# Substitutions in a nanobody designed against ribosomal RNA methyltransferase H

The target is ribosomal RNA large subunit methyltransferase H from Caldisericota. Its site comprises helical residues E25, K28, Y29, Y30, Q73, L76, S77, F129, I132 and N133, and loop residues K2, I31, S32 and N134.

Target sequence: MKIKIFAVDRLKKDYNKMAALDYLERIKYYISIEVIEVTEEKLPKFISKENYNIILDEKGNELTSVELSQFIQKLLSSQSKDIAFFIGGAEGFSSEVKGKGDYTLSLSKLTLPHELARVILLEQIYRAFTIINNEKYHK

Starting nanobody: QVQLVESGGGLVQPRGSLRLSCAASGFTVRYFGMSWYRQAPGKEREMVSTINPEGDKTNYSDSVKGRFTISRDNAKNTVYLHMNSLKPEDTAVYYCNAIARRGLPWGQGTQVTVSS

The two are predicted to dock like this:
Amino acid sequence: MKIKIFAVDRLKKDYNKMAALDYLERIKYYISIEVIEVTEEKLPKFISKENYNIILDEKGNELTSVELSQFIQKLLSSQSKDIAFFIGGAEGFSSEVKGKGDYTLSLSKLTLPHELARVILLEQIYRAFTIINNEKYHK
Amino acid sequence: QVQLVESGGGLVQPRGSLRLSCAASGFTVRYFGMSWYRQAPGKEREMVSTINPEGDKTNYSDSVKGRFTISRDNAKNTVYLHMNSLKPEDTAVYYCNAIARRGLPWGQGTQVTVSS
Repeated sequence: MKIKIFAVDRLKKDYNKMAALDYLERIKYYISIEVIEVTEEKLPKFISKENYNIILDEKGNELTSVELSQFIQKLLSSQSKDIAFFIGGAEGFSSEVKGKGDYTLSLSKLTLPHELARVILLEQIYRAFTIINNEKYHK
Repeated sequence: QVQLVESGGGLVQPRGSLRLSCAASGFTVRYFGMSWYRQAPGKEREMVSTINPEGDKTNYSDSVKGRFTISRDNAKNTVYLHMNSLKPEDTAVYYCNAIARRGLPWGQGTQVTVSS
């Protein structure tokens, strides 16, 4: 079981690339994780019954960092599928695509730029593991 | 059901060597960072060594650095701790666990006793 992040296109801004890499390497201390960059057209094709599929959408379920850590911990302990997060393009996901997911997550009620949303997701995944391990990163 | 079974401990003379094993069942170690911990009588359990999922990054506490080596064999679903140059202060029960899965039950551990 590992974490997969399916995202539209490469990061273009250098500061976003650096931030994403930093959090990605920190997460790799705890668990295998990969970022898979695909076209917006192909992204929904990677939603597979072999994964636990989490769709990112601003209208999804809002979790605190503590609640997200509990959710991830439950998935790690209660099932063996890979955990797949899906970050859409500018137009987001159709209702049909969201219906294929196992869970719909909101990072914020605020509209976020797509590159920043990826960085925030990675930071929140890292934060979740620090909470699971009682590390002082989360206060 | 997840189980972690530690083995390979024993009584050993100072400067001796031991190889500990941590066999997992109901849980695949391949994708997780793994750690060895130890607990001496009357003390808190302390982290001894860590290894990332890919096996290419390891960390050691200052007290064991240069003497202990953590490794993994994903085909056997097992993590190892090679202990060299053992000292009486290494006497403890040794445990393994996944770093990411803090809520996993601890195994019984394996006793390492270094005679004085």

All structures and binding changes are computed, not measured. Numbering is sequential along each chain rather than by an antibody scheme. Substitutions are in the binder, and each variant is compared with its parent sequence, the best design up to that point.

## 1. K57->W

K57->W sharply reduces predicted binding. In CDR2, K57 forms a salt bridge with target E25, which an uncharged indole cannot replace. That loss may contribute, but the variant has no reliable pose to inspect. The parent sequence stays.

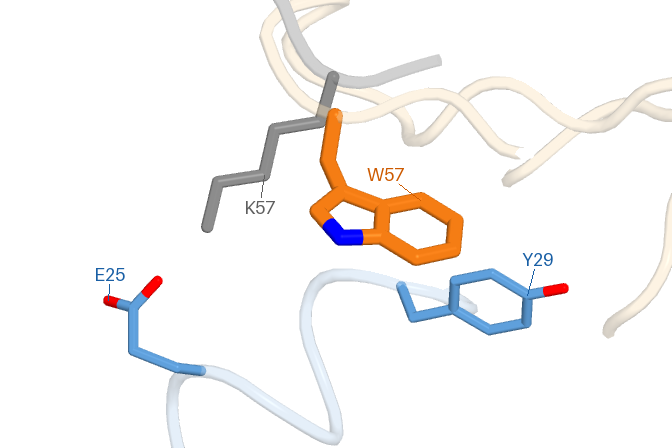
K57->W beside target E25 and Y29, with the old side chain gray, the new one orange and target residues blue. Only one of the repeated predictions is pictured each time, with dashes for its possible hydrogen bonds; the description keeps to bonds found in a majority of the models.

## 2. N59->L

The N59->L substitution severely compromises predicted affinity. N59, in CDR2, only grazes target Y29, and the leucine variant cannot be placed with confidence. So slight a contact does not explain the drop, and asparagine is retained.

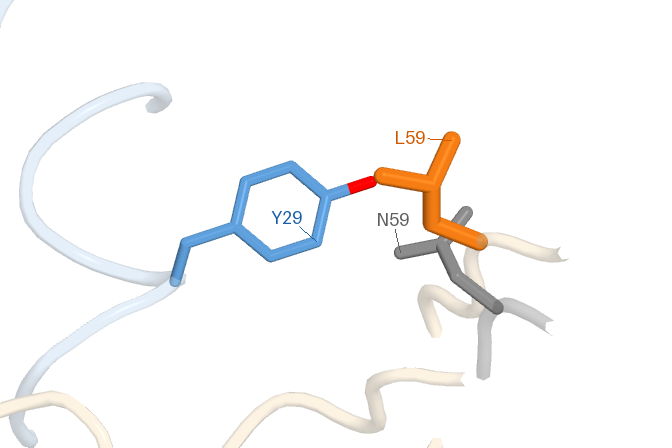
N59->L beside target Y29.

## 3. I99->V

With I99->V, predicted binding deteriorates greatly. In CDR3, I99 lies against target Y29 and Y30 and makes a backbone hydrogen bond with target N133. Valine is one carbon shorter and may reach the rings less well, although its pose is uncertain. It is discarded.

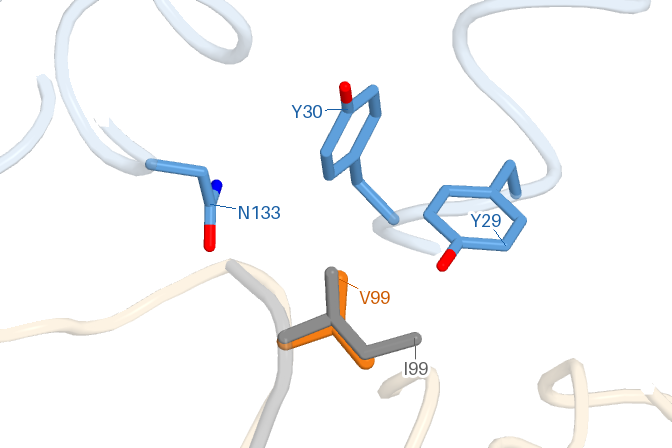
I99->V with target Y29, Y30 and N133.

## 4. T50->S

The predicted affinity conferred by T50->S roughly equals that of the parent sequence. T50, in CDR2, rests against target Y29, whereas serine, lacking the methyl group, only brushes it. This packing appears to matter little here, and threonine stays.

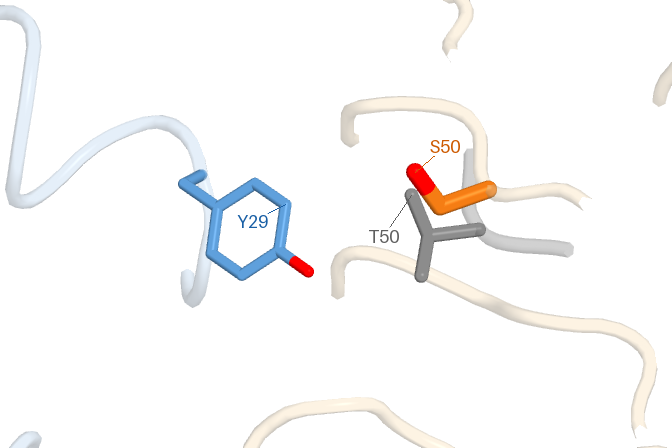
T50->S beside target Y29.

## 5. N59->M, I99->H, R101->P and R102->T

Following N59->M, I99->H, R101->P and R102->T, the target is predicted to be bound less well. Besides altering positions 59 and 99, the set replaces CDR3 residues R101, which touches target L76 and hydrogen-bonds to its backbone, and R102, which lies against target N133. No dependable pose emerges and no substitution can be singled out. None is kept.

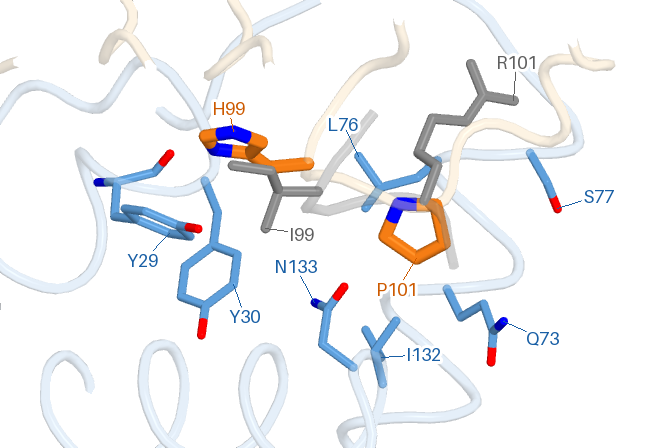
R101->P and I99->H among target Y29, Y30, Q73, L76, S77, I132 and N133.

## 6. R102->L

R102->L renders the binder far more potent in predicted binding. Where arginine meets target N133, leucine settles against target L76, and binder R101 gains a backbone hydrogen bond with N133. Pairing nonpolar side chains plausibly seats CDR3 better. This variant becomes the parent sequence.

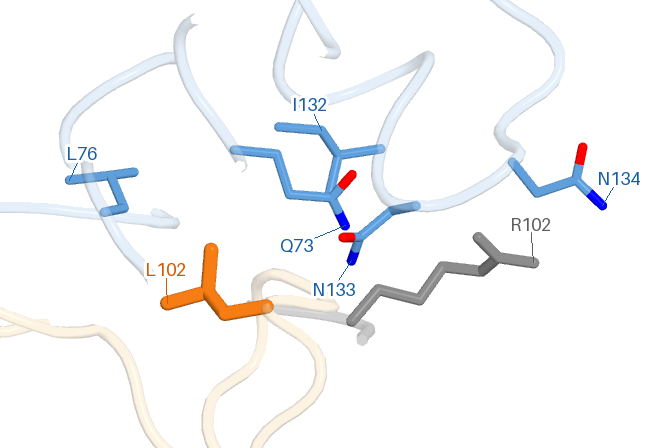
R102->L with target Q73, L76, I132, N133 and N134.

## 7. R101->L

R101->L lowers predicted binding. R101 now makes backbone hydrogen bonds with target Q73 and N133 and contacts target I132 and N133; leucine exchanges these for packing against target L76. Binder L102 shifts from L76 to N133, and binder L104 reaches target S77. The new contacts apparently fail to offset the lost ones, and R101 is retained.

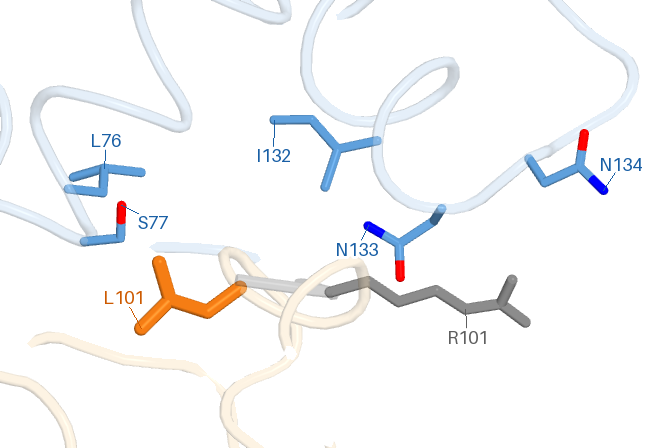
R101->L with target L76, S77, I132, N133 and N134.

## 8. I99->M

The I99->M substitution greatly weakens predicted affinity. Methionine preserves both the packing on target Y29 and Y30 and the backbone hydrogen bond with target N133, but binder R101 loses its own bond to N133. The flexible side chain may unsettle this version of CDR3, though the contacts explain little of so large a drop. I99 stays.

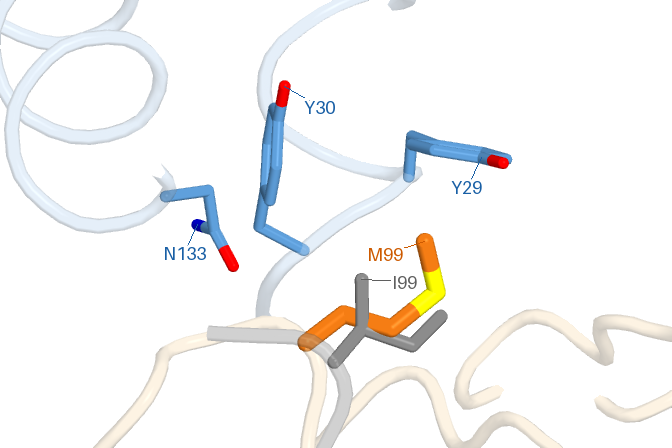
I99->M with target Y29, Y30 and N133.

## 9. Y31->E, G33->F, N52->L and R101->Y

With Y31->E, G33->F, N52->L and R101->Y, predicted binding falls steeply and the pose becomes unreliable. In the parent's CDR1, Y31 contacts target M1, K2 and S32, while Y31 and G33 pair backbone to backbone with target S32 and Y30, respectively. N52, in CDR2, skims target K28 and Y29. Phenylalanine at 33 could obstruct the pairing, but its effect is inseparable from the others, including the loss of R101. The set is dropped.

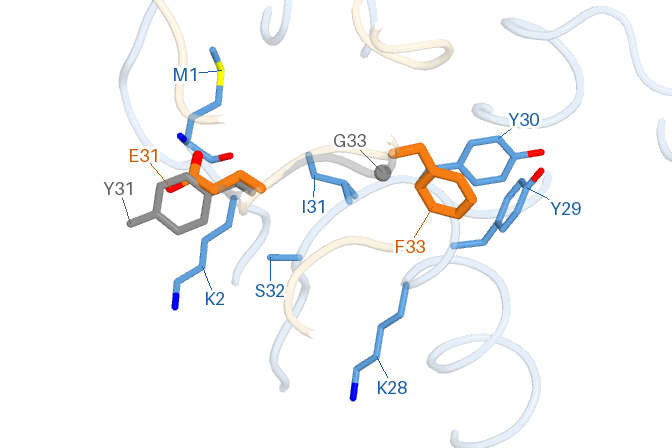
Y31->E and G33->F, laid onto the earlier design's pose, with target M1, K2 and K28 to S32.

## 10. Y31->W, T50->V, K57->W and L102->Q

The predicted affinity conferred by Y31->W, T50->V, K57->W and L102->Q trails far behind that of the parent sequence. The set enlarges the ring near target K2, removes a hydroxyl beside target Y29, abolishes the salt bridge to target E25 and makes the partner of target L76 polar. Without a trustworthy pose the cause is unresolved, although K57->W is also unfavorable alone. The parent sequence stands.

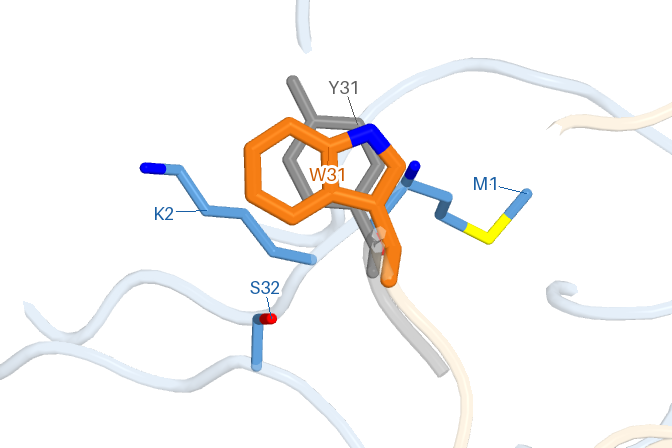
Y31->W with target M1, K2 and S32.

## 11. N59->R

Following N59->R, the target is predicted to be bound much less well. Arginine reaches target Y29 and packs against it, and binder T50 gains a hydrogen bond to the same residue. However, binder Y31 loses target K2, and binder R101 loses its packing and bond with target N133. The local gain seems to cost contacts elsewhere, and N59 stays.

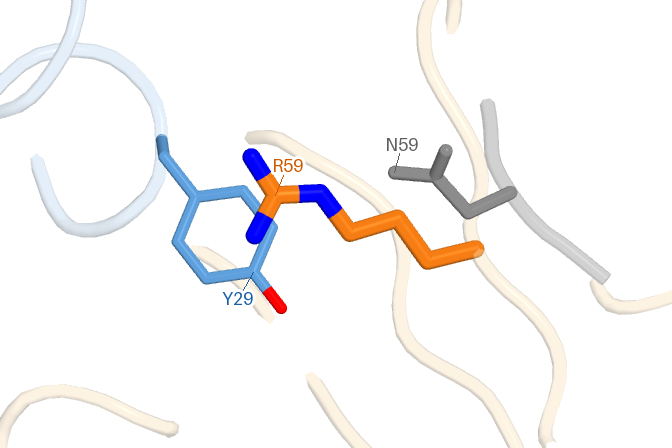
N59->R beside target Y29.

## 12. Y31->D, N59->R, I99->M and R101->L

Together, Y31->D, N59->R, I99->M and R101->L render the binder more potent in predicted binding. D31 gives up target M1 but keeps target K2 and the backbone pairing with target S32, adding a further hydrogen bond to S32. R59 packs against target Y29, and M99 preserves the isoleucine's contacts. L101 leaves target I132 and N133 for L76 and S77, retaining a backbone hydrogen bond with target Q73.

Elsewhere, binder F32 gains target K2, while binder N52 packs on target Y29 and T50 hydrogen-bonds to it. The K57 salt bridge and the L102 contact with target L76 disappear. Three of these substitutions are unfavorable alone, so their effects evidently depend on context; Y31->D is never tested alone and cannot take the credit. All four enter the parent sequence.

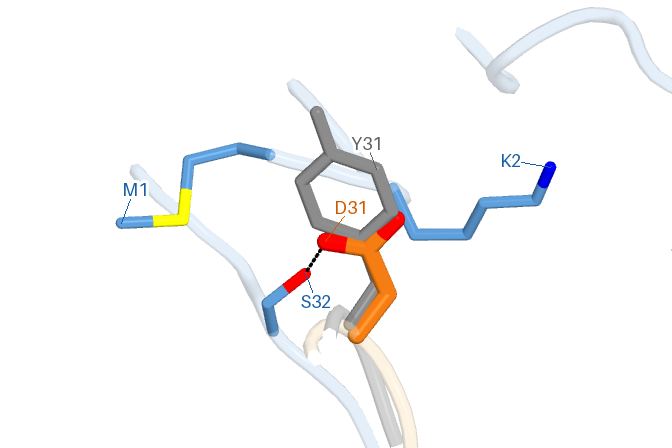
Y31->D with target M1, K2 and S32.

## 13. V29->F

V29->F boosts predicted binding. Neither side chain at this CDR1 position contacts the target steadily. Binder T50 gains a backbone hydrogen bond with target Y29, while binder L101 loses one with target Q73. The effect is presumably indirect, perhaps through the shape of CDR1. F29 is carried forward.

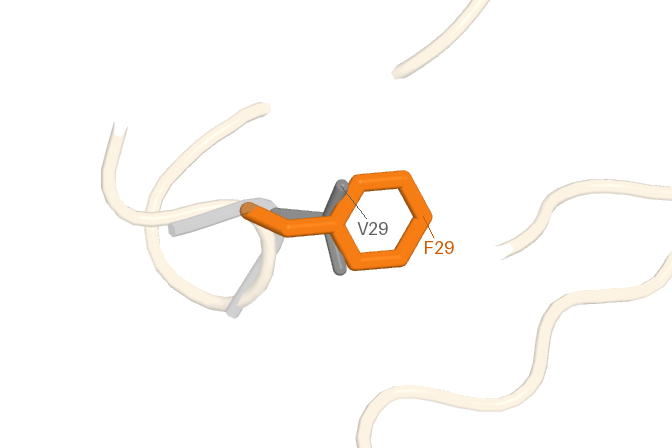
V29->F, with no target residue close enough to be drawn.

## 14. R59->S

The R59->S substitution compromises predicted affinity. Serine keeps a backbone hydrogen bond with target Y29 and adds another hydrogen bond, but lacks arginine's packing. Binder T50 loses its backbone bond with Y29, binder P53 loses contact with it, and binder D31 approaches the like-charged target D82. In this context the long side chain may help organize CDR2 around the tyrosine. R59 is retained.

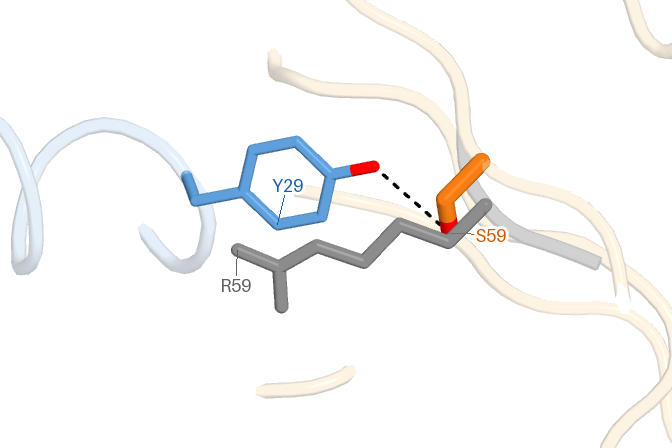
R59->S beside target Y29.

## 15. D31->I

With D31->I, predicted binding deteriorates sharply. Isoleucine keeps the contact with target K2 and the backbone pairing with target S32, but loses the packing and extra hydrogen bond at S32. Binder A100 gains target I31, while binder T50 loses its hold on target Y29. Aspartate's polar group may help align the wider interface, and it is kept.

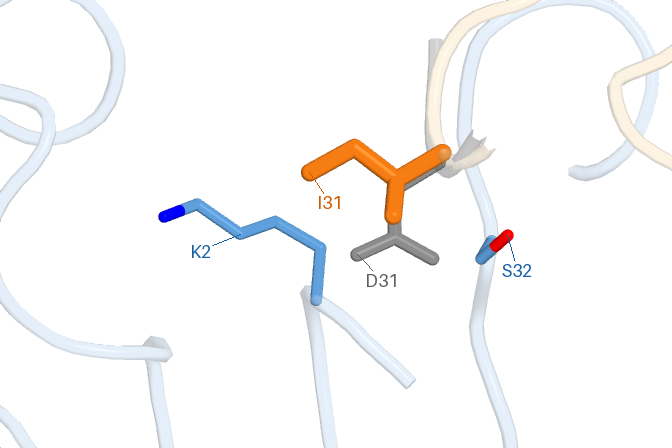
D31->I with target K2 and S32.

## Final design and target preferences

The best design is variant 13, carrying V29->F, Y31->D, N59->R, I99->M, R101->L and R102->L. Its predicted binding is far better than that of the start, and its interface is modelled with confidence.

Final sequence: QVQLVESGGGLVQPRGSLRLSCAASGFTFRDFGMSWYRQAPGKEREMVSTINPEGDKTRYSDSVKGRFTISRDNAKNTVYLHMNSLKPEDTAVYYCNAMALLGLPWGQGTQVTVSS

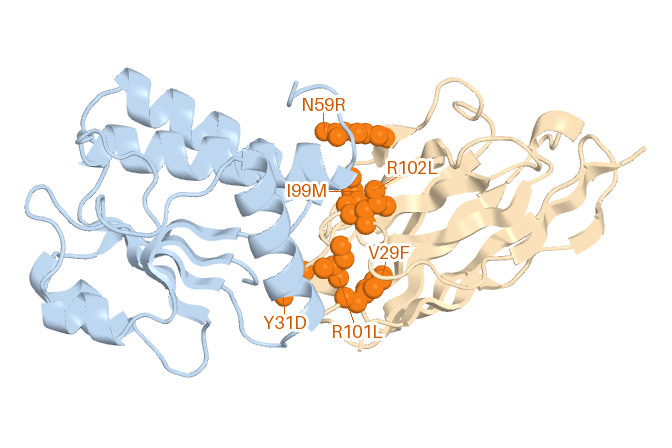
The final complex, with the target pale blue, the binder pale orange and side chains differing from the start as orange spheres.

The predictions favor a CDR1 that pairs with the backbone of target Y30 and S32 through G33 and a small hydrogen-bonding residue, D31, with phenylalanine at binder position 29 helping indirectly. Target Y29 is the hub, surrounded by binder T50, N52, P53, K57, R59 and M99, which supply packing and hydrogen bonds. CDR3 favors nonpolar side chains: M99 against target Y29, Y30 and N133, A100 against target F129, L101 against target L76 and S77, and L102 against target I132 and N133.

In the backgrounds tested, the predictions disfavor isoleucine at binder position 31, tryptophan at 57, leucine or serine at 59 and valine at 99. They support R59, M99 and L101 only in combination and alongside D31, since each introduced alone lowers predicted binding.